# Substitutions in a nanobody against a DUF3168 protein

The target is a DUF3168 domain-containing protein from Aurantimonadaceae. Its site spans helices and strands, mixing hydrophobic side chains with charged ones, mostly acidic.

Target sequence: MIVTEIEARLVERCHARFAIIGDAIGLAAVRDRPKASPAAYVVPIREVSGDNSRMTGVQQRTEIDVGVVIIVDNLSDALGAAAGQDLEVLKTAVRAALIGWQPASADDVITHVSGELTNAKGGTVWWEEQFAAAYYQEDS

Starting nanobody (VHH) sequence: QLQLVESGGGLVQAGGSMRLSCAASGSISDMVMGWHRQAPGKQRELVAAIYGDRTYYDDSVKGRFTISRDNTKNTVYLQMNSLKVEDTAVYYCARLVFPAGEDDYWGQGTQVTVSS

Backbone model:
Amino acid sequence: MIVTEIEARLVERCHARFAIIGDAIGLAAVRDRPKASPAAYVVPIREVSGDNSRMTGVQQRTEIDVGVVIIVDNLSDALGAAAGQDLEVLKTAVRAALIGWQPASADDVITHVSGELTNAKGGTVWWEEQFAAAYYQEDS
Amino acid sequence: QLQLVESGGGLVQAGGSMRLSCAASGSISDMVMGWHRQAPGKQRELVAAIYGDRTYYDDSVKGRFTISRDNTKNTVYLQMNSLKVEDTAVYYCARLVFPAGEDDYWGQGTQVTVSS
């Protein structure tokens, strides 16, 4: 799966930057905050399949949006500026690891789609990066 | 238009076992699937989740419940062993969507009642 390959890539290239690199199950288990920070979680966002390219049987190109949820501590106003700089370093590292890299199961290289703040309360900052990948699906 | 239909609930004595099923109308192989439960007067809580070969269990059910799936049947299962009265709830199958809490897909739920 492309999502699993992206997680492994972040472990390979970014392990020194994150206390936790996890997946969608790891993120679903987070209640208030992760057990350690900074943390990154690789999650599926959405998939969209193109038209069937075959007259008999099925082959479709599927585009997938993959999220990388970055969580950092932000414990006070004095630390807010430091947390912001940490986040920029982490975003840059994730982007450098993924942009232009082609997972083995992918049809094309990974590109960046968007980044946005999704949570900034409870002493943590949650930032969601989105990346695009593609693969082919066929009938069995 | 993913549809989820739970089945397998009912009445069971404490210490008993039960298996819940969740039939999906389409492929679930790349989805994060979960079981939630809601007891009377309580908030809905995540009980177990599955994604690929990875699983999550709430501490209250760890070692007693097993989540699994059959991608060829588009079905998710929850095997519940050593049932307790506290496990009495409506159990819901869901596809978990990220970012969390926006457009989760839910089934209708199945009642599990554990009698002492």
């Amino acid at each position: 799966m492309i999502v699993t390959e992206i997680e492994a890539r972040l472990v390979e290239r970014c392990h020194a930057r994150f206390a936790i690199i996890g997946d969608a199950i790891g993120l679903a288990a987070v209640r208030d905050r992760p057990k350690a920070s900074p943390a990154a979680y690789v999650v599926p966002i959405r998939e969209v399949s193109g038209d069937n390219s075959r007259m008999t049987g099925v082959q479709q190109r599927t585009e997938i949006d993959v999220g990388v949820v970055i969580i950092v501590d932000n414990l006070s106003d004095a630390l807010g500026a430091a947390a912001g700089q940490d986040l920029e370093v982490l975003k840059t590292a994730v982007r450098a690891a993924l942009i232009g890299w082609q997972p083995a199961s992918a049809d094309d290289v990974i590109t960046h789609v968007s980044g946005e703040l999704t949570n900034a309360k409870g002493g943590t900052v949650w930032w969601e990066e989105q990346f695009a990948a593609a693969y082919y699906q066929e009938d069995s | 238009q993913l549809q989820l239909v739970e089945s397998g609930g009912g009445l069971v004595q404490a210490g008993g076992s039960m298996r819940l099923s969740c039939a999906a109308s389409g492929s679930i192989s790349d989805m994060v699937m979960g079981w939630h439960r809601q007891a009377p007067g309580k908030q809905r809580e995540l009980v177990a989740a599955i994604y690929g070969d990875r699983t999550y269990y709430d501490d209250s059910v760890k070692g007693r419940f097993t989540i699994s799936r059959d991608n060829t049947k588009n079905t998710v299962y929850l095997q519940m062993n050593s049932l307790k009265v506290e496990d009495t709830a409506v159990y819901y199958c869901a596809r978990l969507v990220f970012p969390a809490g926006e457009d989760d897909y839910w089934g209708q739920g199945t009642q599990v009642t554990v009698s002492s």

Residues are numbered sequentially along each chain, without an antibody numbering scheme. Every structure and every effect on binding described here is computed rather than measured.

## Round 1: p.Asp30Phe

With p.Asp30Phe in CDR1, the nanobody ranks better than the start and becomes the running best. Asp30 sits close to the like charge of target Glu47, whereas Phe30 lies against target Val3, Pro44, Arg46, Glu47 and Ile64. Binder Pro99 also gains contact with target Thr118. Relief of charge repulsion is a likely reason, perhaps helped by the new packing.

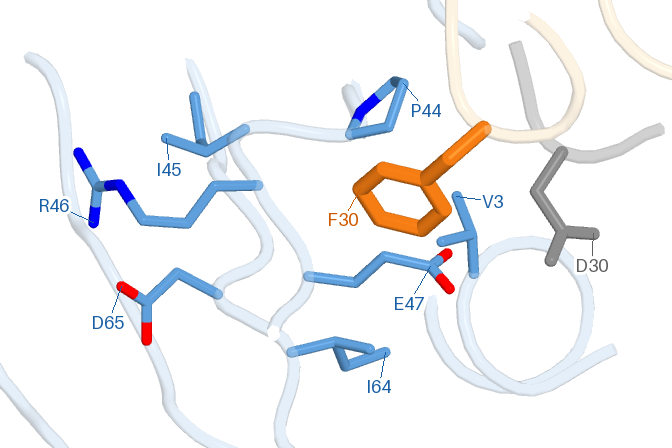
The p.Asp30Phe substitution near target Val3, Pro44, Arg46, Glu47 and Ile64, with the old side chain gray, the new one orange and target residues blue. Throughout, dashed lines are the polar contacts of just the one model drawn; the description keeps to bonds found in a majority of the models.

## Round 2: p.Val32Trp

The CDR1 substitution p.Val32Trp scores far below the running best. Val32 rests on target Pro44, but with tryptophan the nanobody cannot be placed reliably. The bulky indole probably does not fit, and valine stays.

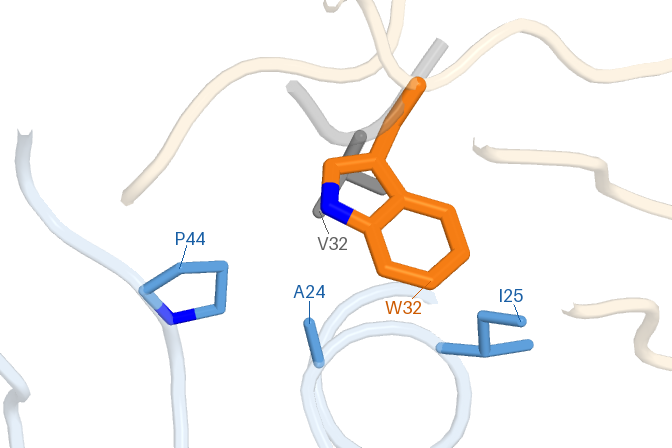
Close-up of p.Val32Trp with target Ala24, Ile25 and Pro44.

## Round 3: p.Ala49Phe

Predicted affinity falls sharply with p.Ala49Phe in CDR2. Ala49 only grazes target Ile25, while Phe49 reaches target Ala28. Binder Phe98 loses its own contact with Ala28, although binder Tyr56 gains one with Ile25. The added ring may crowd this helical patch.

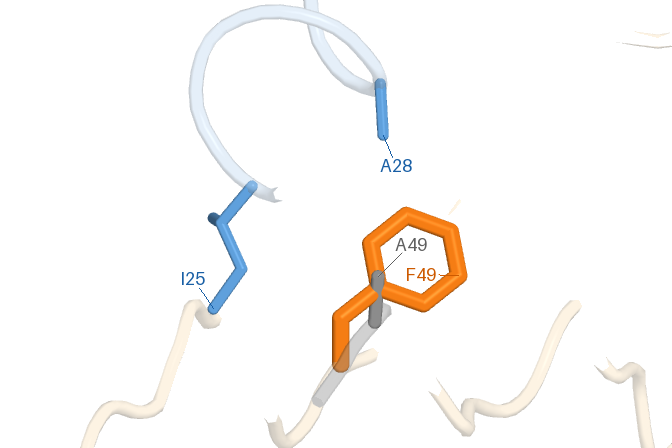
The p.Ala49Phe substitution beside target Ile25 and Ala28.

## Round 4: p.Phe98Tyr

In CDR3, p.Phe98Tyr gives a poorer predicted binder. Phe98 sits among target Ala24, Leu27, Ala28 and Val43. Tyrosine keeps only Leu27 of these, instead meeting target Val69, Trp126 and Glu128 and hydrogen bonding to target Thr118, which binder Pro99 no longer touches. The hydroxyl's need for a polar partner may draw the ring out of its hydrophobic seat.

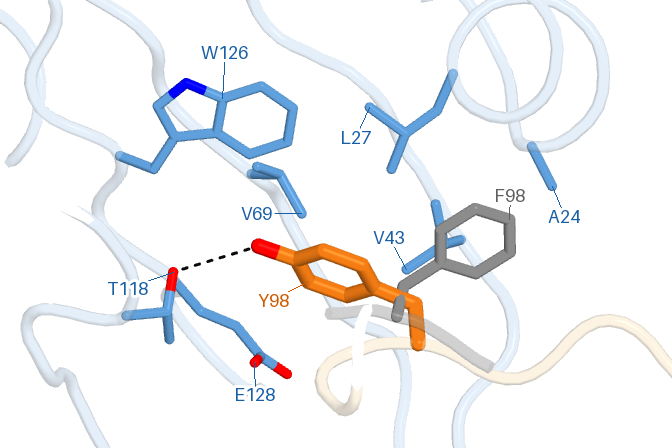
View of p.Phe98Tyr among target Ala24, Leu27, Val43, Thr118 and Trp126.

## Round 5: p.Tyr51Gly

The design carrying p.Tyr51Gly in CDR2 ranks far worse. Tyr51 covers target Val3, Ile25 and Pro44, whereas glycine scarcely reaches Ile25. Binder Arg54 gains contact with that isoleucine, but apparently cannot replace the lost hydrophobic packing.

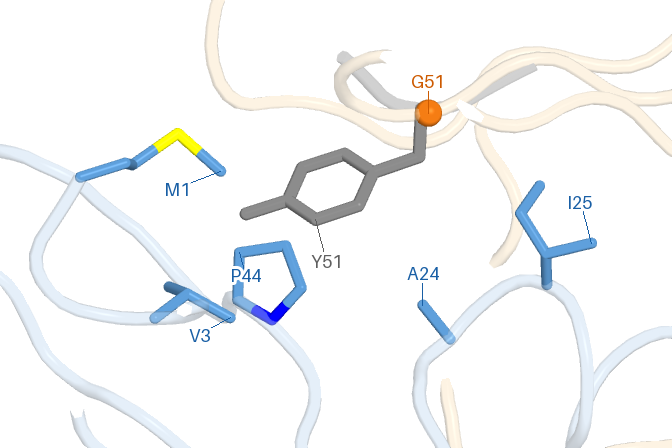
Target Val3, Ile25 and Pro44 around p.Tyr51Gly.

## Round 6: p.Val32Phe

By the score, p.Val32Phe is far inferior to the running best. Valine's contact with target Pro44 gives way to a complex with no dependable arrangement. Together with the tryptophan result, this suggests too little room for an aromatic ring.

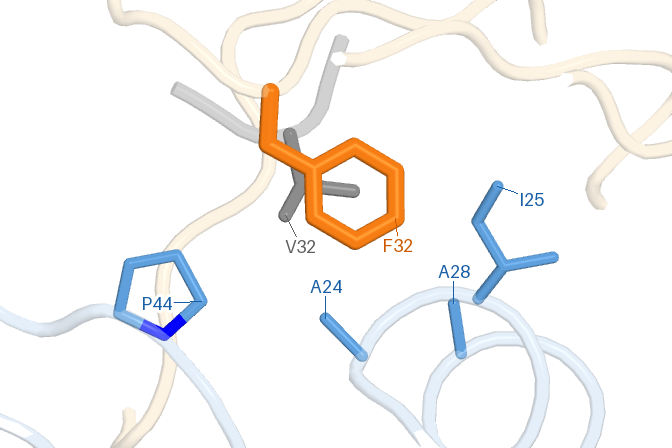
Close-up of p.Val32Phe with target Ala24, Ile25, Ala28 and Pro44.

## Round 7: p.Phe30Arg

The p.Phe30Arg variant ranks about level with the running best, so Phe30 stays. Arginine trades the ring's contacts for packing and a hydrogen bond with target Tyr135. Binder Tyr56 gains target Ile25, while binder Phe98 and Pro99 lose target Ala28 and Thr118, respectively. That such different residues perform alike suggests that removing the negative charge matters most in round 1.

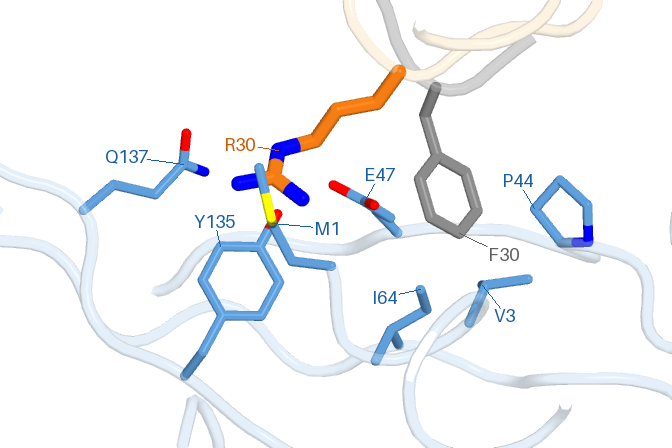
The p.Phe30Arg substitution with target Val3, Pro44, Glu47 and Tyr135.

## Round 8: p.Asp58Tyr

Predicted affinity hardly moves with p.Asp58Tyr in CDR2, and the substitution is not kept. Asp58 forms a salt bridge with target Arg31, while tyrosine finds no lasting partner. The bridge therefore seems to contribute little.

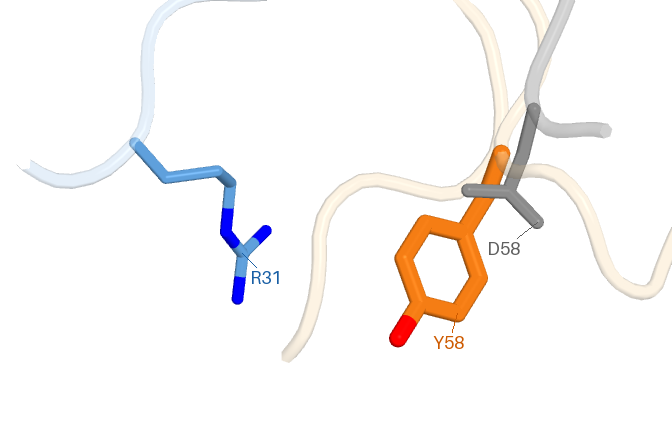
View of p.Asp58Tyr with target Arg31.

## Round 9: p.Arg54Tyr

Also in CDR2, p.Arg54Tyr makes a far poorer predicted binder. Arg54 forms salt bridges with target Glu7 and Asp23 and lies against the latter. Neutral tyrosine cannot supply this charge pairing, and the nanobody's placement becomes uncertain, suggesting that the arginine is an anchor.

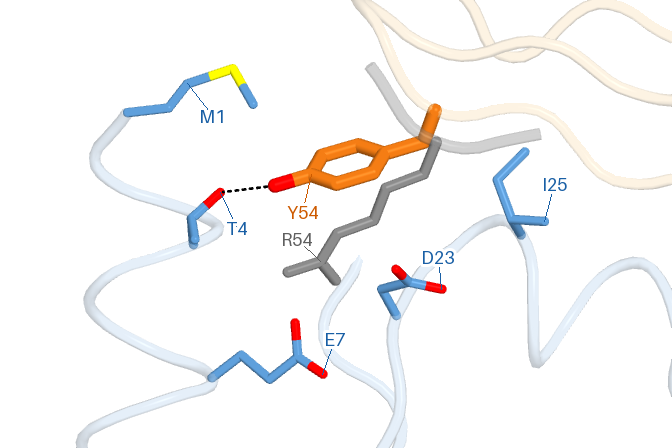
Target Thr4, Glu7, Asp23 and Ile25 around p.Arg54Tyr.

## Round 10: p.Ile50Phe

The CDR2 substitution p.Ile50Phe ranks worse. Both residues merely brush target Ile25, so the cause may be indirect. Binder Tyr56 gains Ile25, but binder Phe30 loses target Pro44, Arg46 and Ile64, as though the larger side chain shifts the loops.

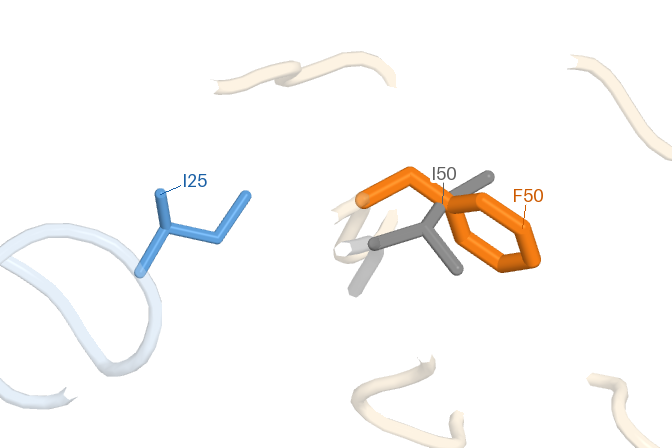
Close-up of p.Ile50Phe with target Ile25.

## Round 11: p.Pro99Ser

Predicted affinity rises with p.Pro99Ser in CDR3, which joins Phe30 in the running best. Proline touches target Thr118; serine instead meets target Ile45 and hydrogen bonds to target Gln130. Binder Ala100 takes over Thr118 and makes a backbone hydrogen bond to target Glu128, while binder Tyr56 gains target Ile25. A more flexible, polar residue plausibly lets the loop settle against the strands.

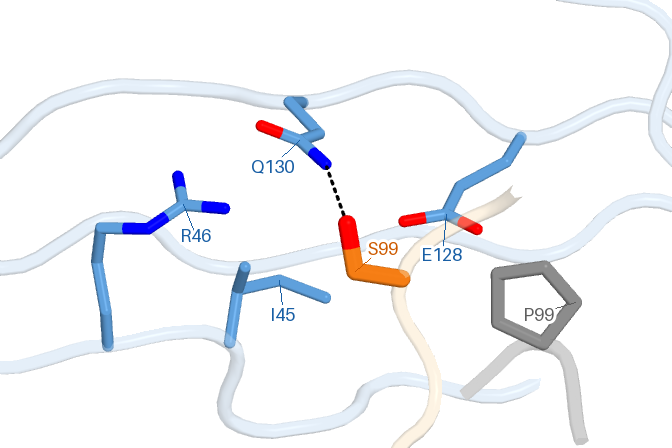
The p.Pro99Ser substitution near target Ile45, Arg46, Glu128 and Gln130, with the old binder laid onto the new pose.

## Round 12: p.Tyr56Phe

With p.Tyr56Phe in CDR2, the design scores about the same, and Tyr56 remains. Tyrosine contacts target Ile25 and Ala29, phenylalanine only Ala29. Neither the hydroxyl nor that Ile25 contact appears essential.

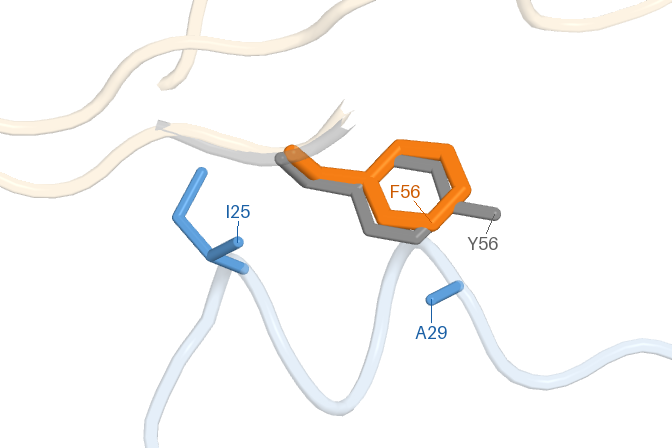
View of p.Tyr56Phe with target Ile25 and Ala29.

## Round 13: p.Leu96Val

The ranking is essentially unchanged by p.Leu96Val in CDR3, which is not carried forward. Leucine's marginal contact with target Ala28 disappears. Binder Arg54 and Glu102 gain target Ile25 and Ile45, respectively, and binder Ser99 exchanges Ile45 for a hydrogen bond to target Glu128. Binder Leu46 loses Ala28 and binder Tyr56 loses Ile25, so gains and losses may cancel.

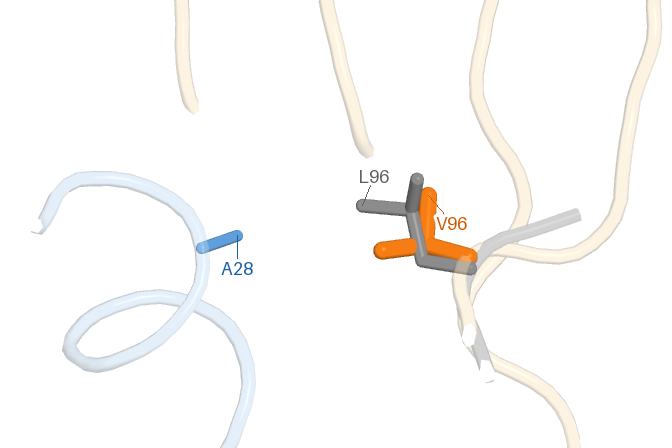
The p.Leu96Val substitution with target Ala28.

## Round 14: p.Tyr51Leu

The p.Tyr51Leu variant scores below the running best. Leucine preserves tyrosine's contacts with target Met1, Ile25 and Pro44 but misses Val3. The shorter, branched side chain probably covers this hydrophobic surface less fully than a ring.

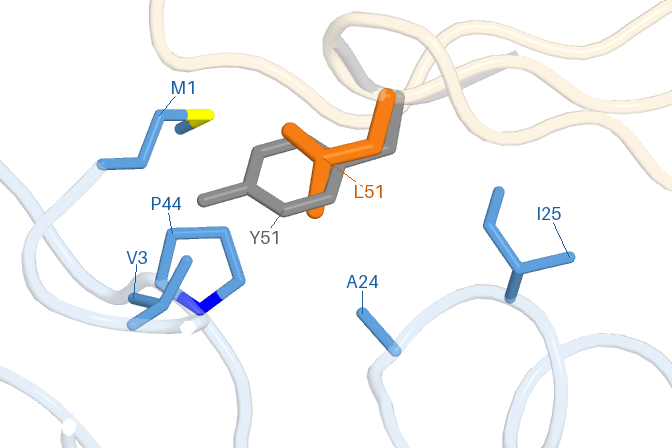
Target Met1, Val3, Ile25 and Pro44 around p.Tyr51Leu.

## Round 15: p.Met31Tyr

In CDR1, p.Met31Tyr is superior by the score and enters the running best. Met31 has no persistent target contact, whereas Tyr31 lies against target Arg46 and hydrogen bonds to the backbone of target Glu47. Recruiting this position likely explains the gain. Nearby, binder Val32 and Tyr51 gain target Ala24 while losing target Pro44 and Met1, respectively, and binder Ala49 settles onto target Ile25.

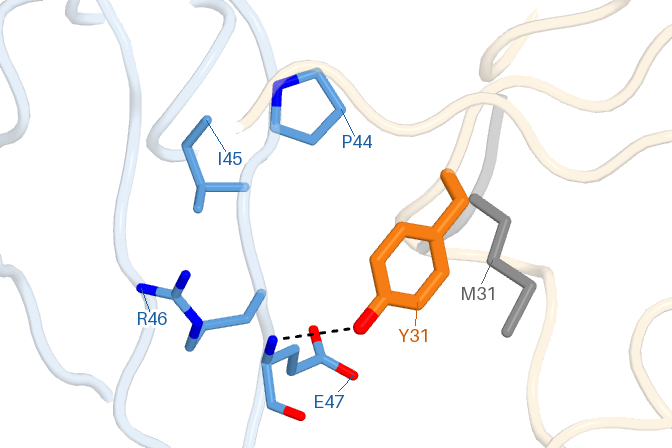
Close-up of p.Met31Tyr with target Pro44, Ile45, Arg46 and Glu47.

## Round 16: p.Phe30Glu

With p.Phe30Glu, predicted affinity falls steeply. Of the ring's partners, glutamate retains only target Glu47, bringing like charges together as aspartate does. Binder Tyr31 also loses its packing and hydrogen bond, consistent with repulsion pushing CDR1 away.

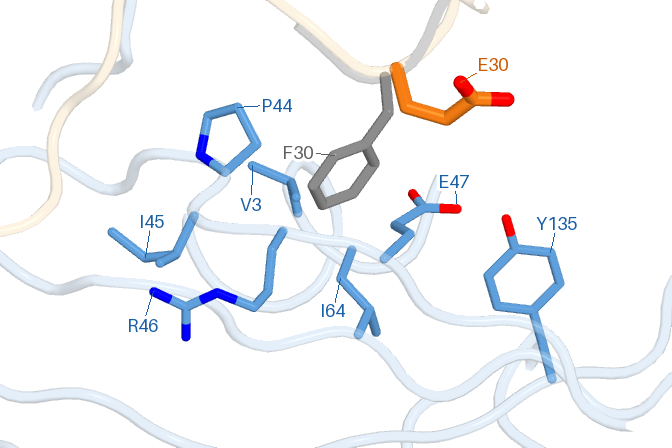
View of p.Phe30Glu among target Val3, Pro44, Arg46, Glu47 and Ile64.

## Round 17: p.Tyr51Phe

The p.Tyr51Phe variant is a comparable predicted binder, so Tyr51 stays. Phenylalanine keeps target Ala24, Ile25 and Pro44 and adds Met1 and Val3. Binder Val32 regains Pro44, and binder Ala49 loses Ile25. Alongside glycine and leucine, this suggests that the ring matters more than the hydroxyl.

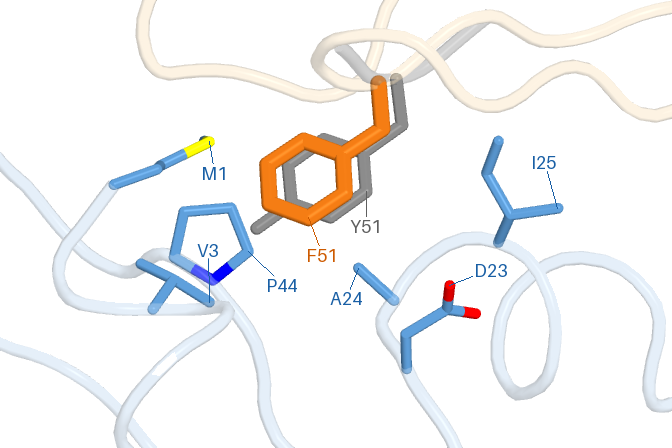
The p.Tyr51Phe substitution with target Met1, Val3, Ala24, Ile25 and Pro44.

## Round 18: p.Thr55Val

In CDR2, p.Thr55Val scores on a par with the running best and is not kept. These similarly shaped residues both just skim target Ile25, so polarity here seems to matter little.

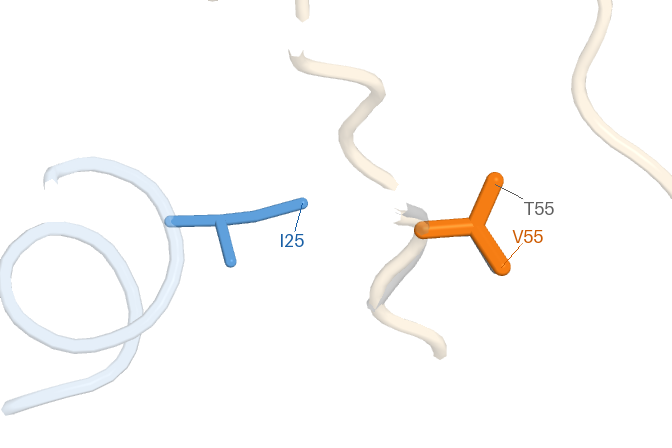
Close-up of p.Thr55Val with target Ile25.

## The design with p.Asp30Phe, p.Met31Tyr and p.Pro99Ser

The overall best carries these three substitutions, ranks far better than the start and has a confidently predicted interface.

Final sequence: QLQLVESGGGLVQAGGSMRLSCAASGSISFYVMGWHRQAPGKQRELVAAIYGDRTYYDDSVKGRFTISRDNTKNTVYLQMNSLKVEDTAVYYCARLVFSAGEDDYWGQGTQVTVSS

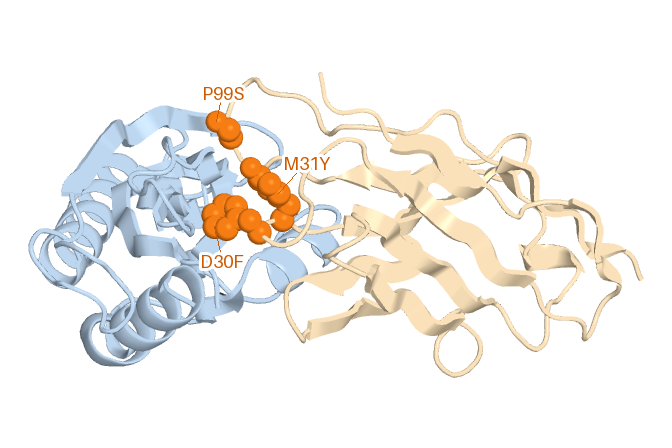
The whole final complex, with the target pale blue, the binder pale orange and side chains that differ from the start as orange spheres.

## What this target wants from a binder

The predictions favor a hydrophobic center, with tyrosine or phenylalanine at binder position 51 over target Ala24, Ile25 and Pro44, and binder Phe98 against target Ala24, Leu27 and Val43. Compact binder residues Val32 and Ala49 fit alongside.

Around this center, they favor binder Arg54 paired with target Glu7 and Asp23, binder Tyr31 against target Arg46, and binder Ser99 hydrogen bonded to target Gln130. Binder position 30 accepts phenylalanine or arginine, and positions 55, 56, 58 and 96 tolerate the substitutions tried.

They disfavor an acidic residue at binder position 30 beside target Glu47, aromatic bulk at binder positions 32, 49 or 50, a smaller residue at 51, and tyrosine at 54 or 98.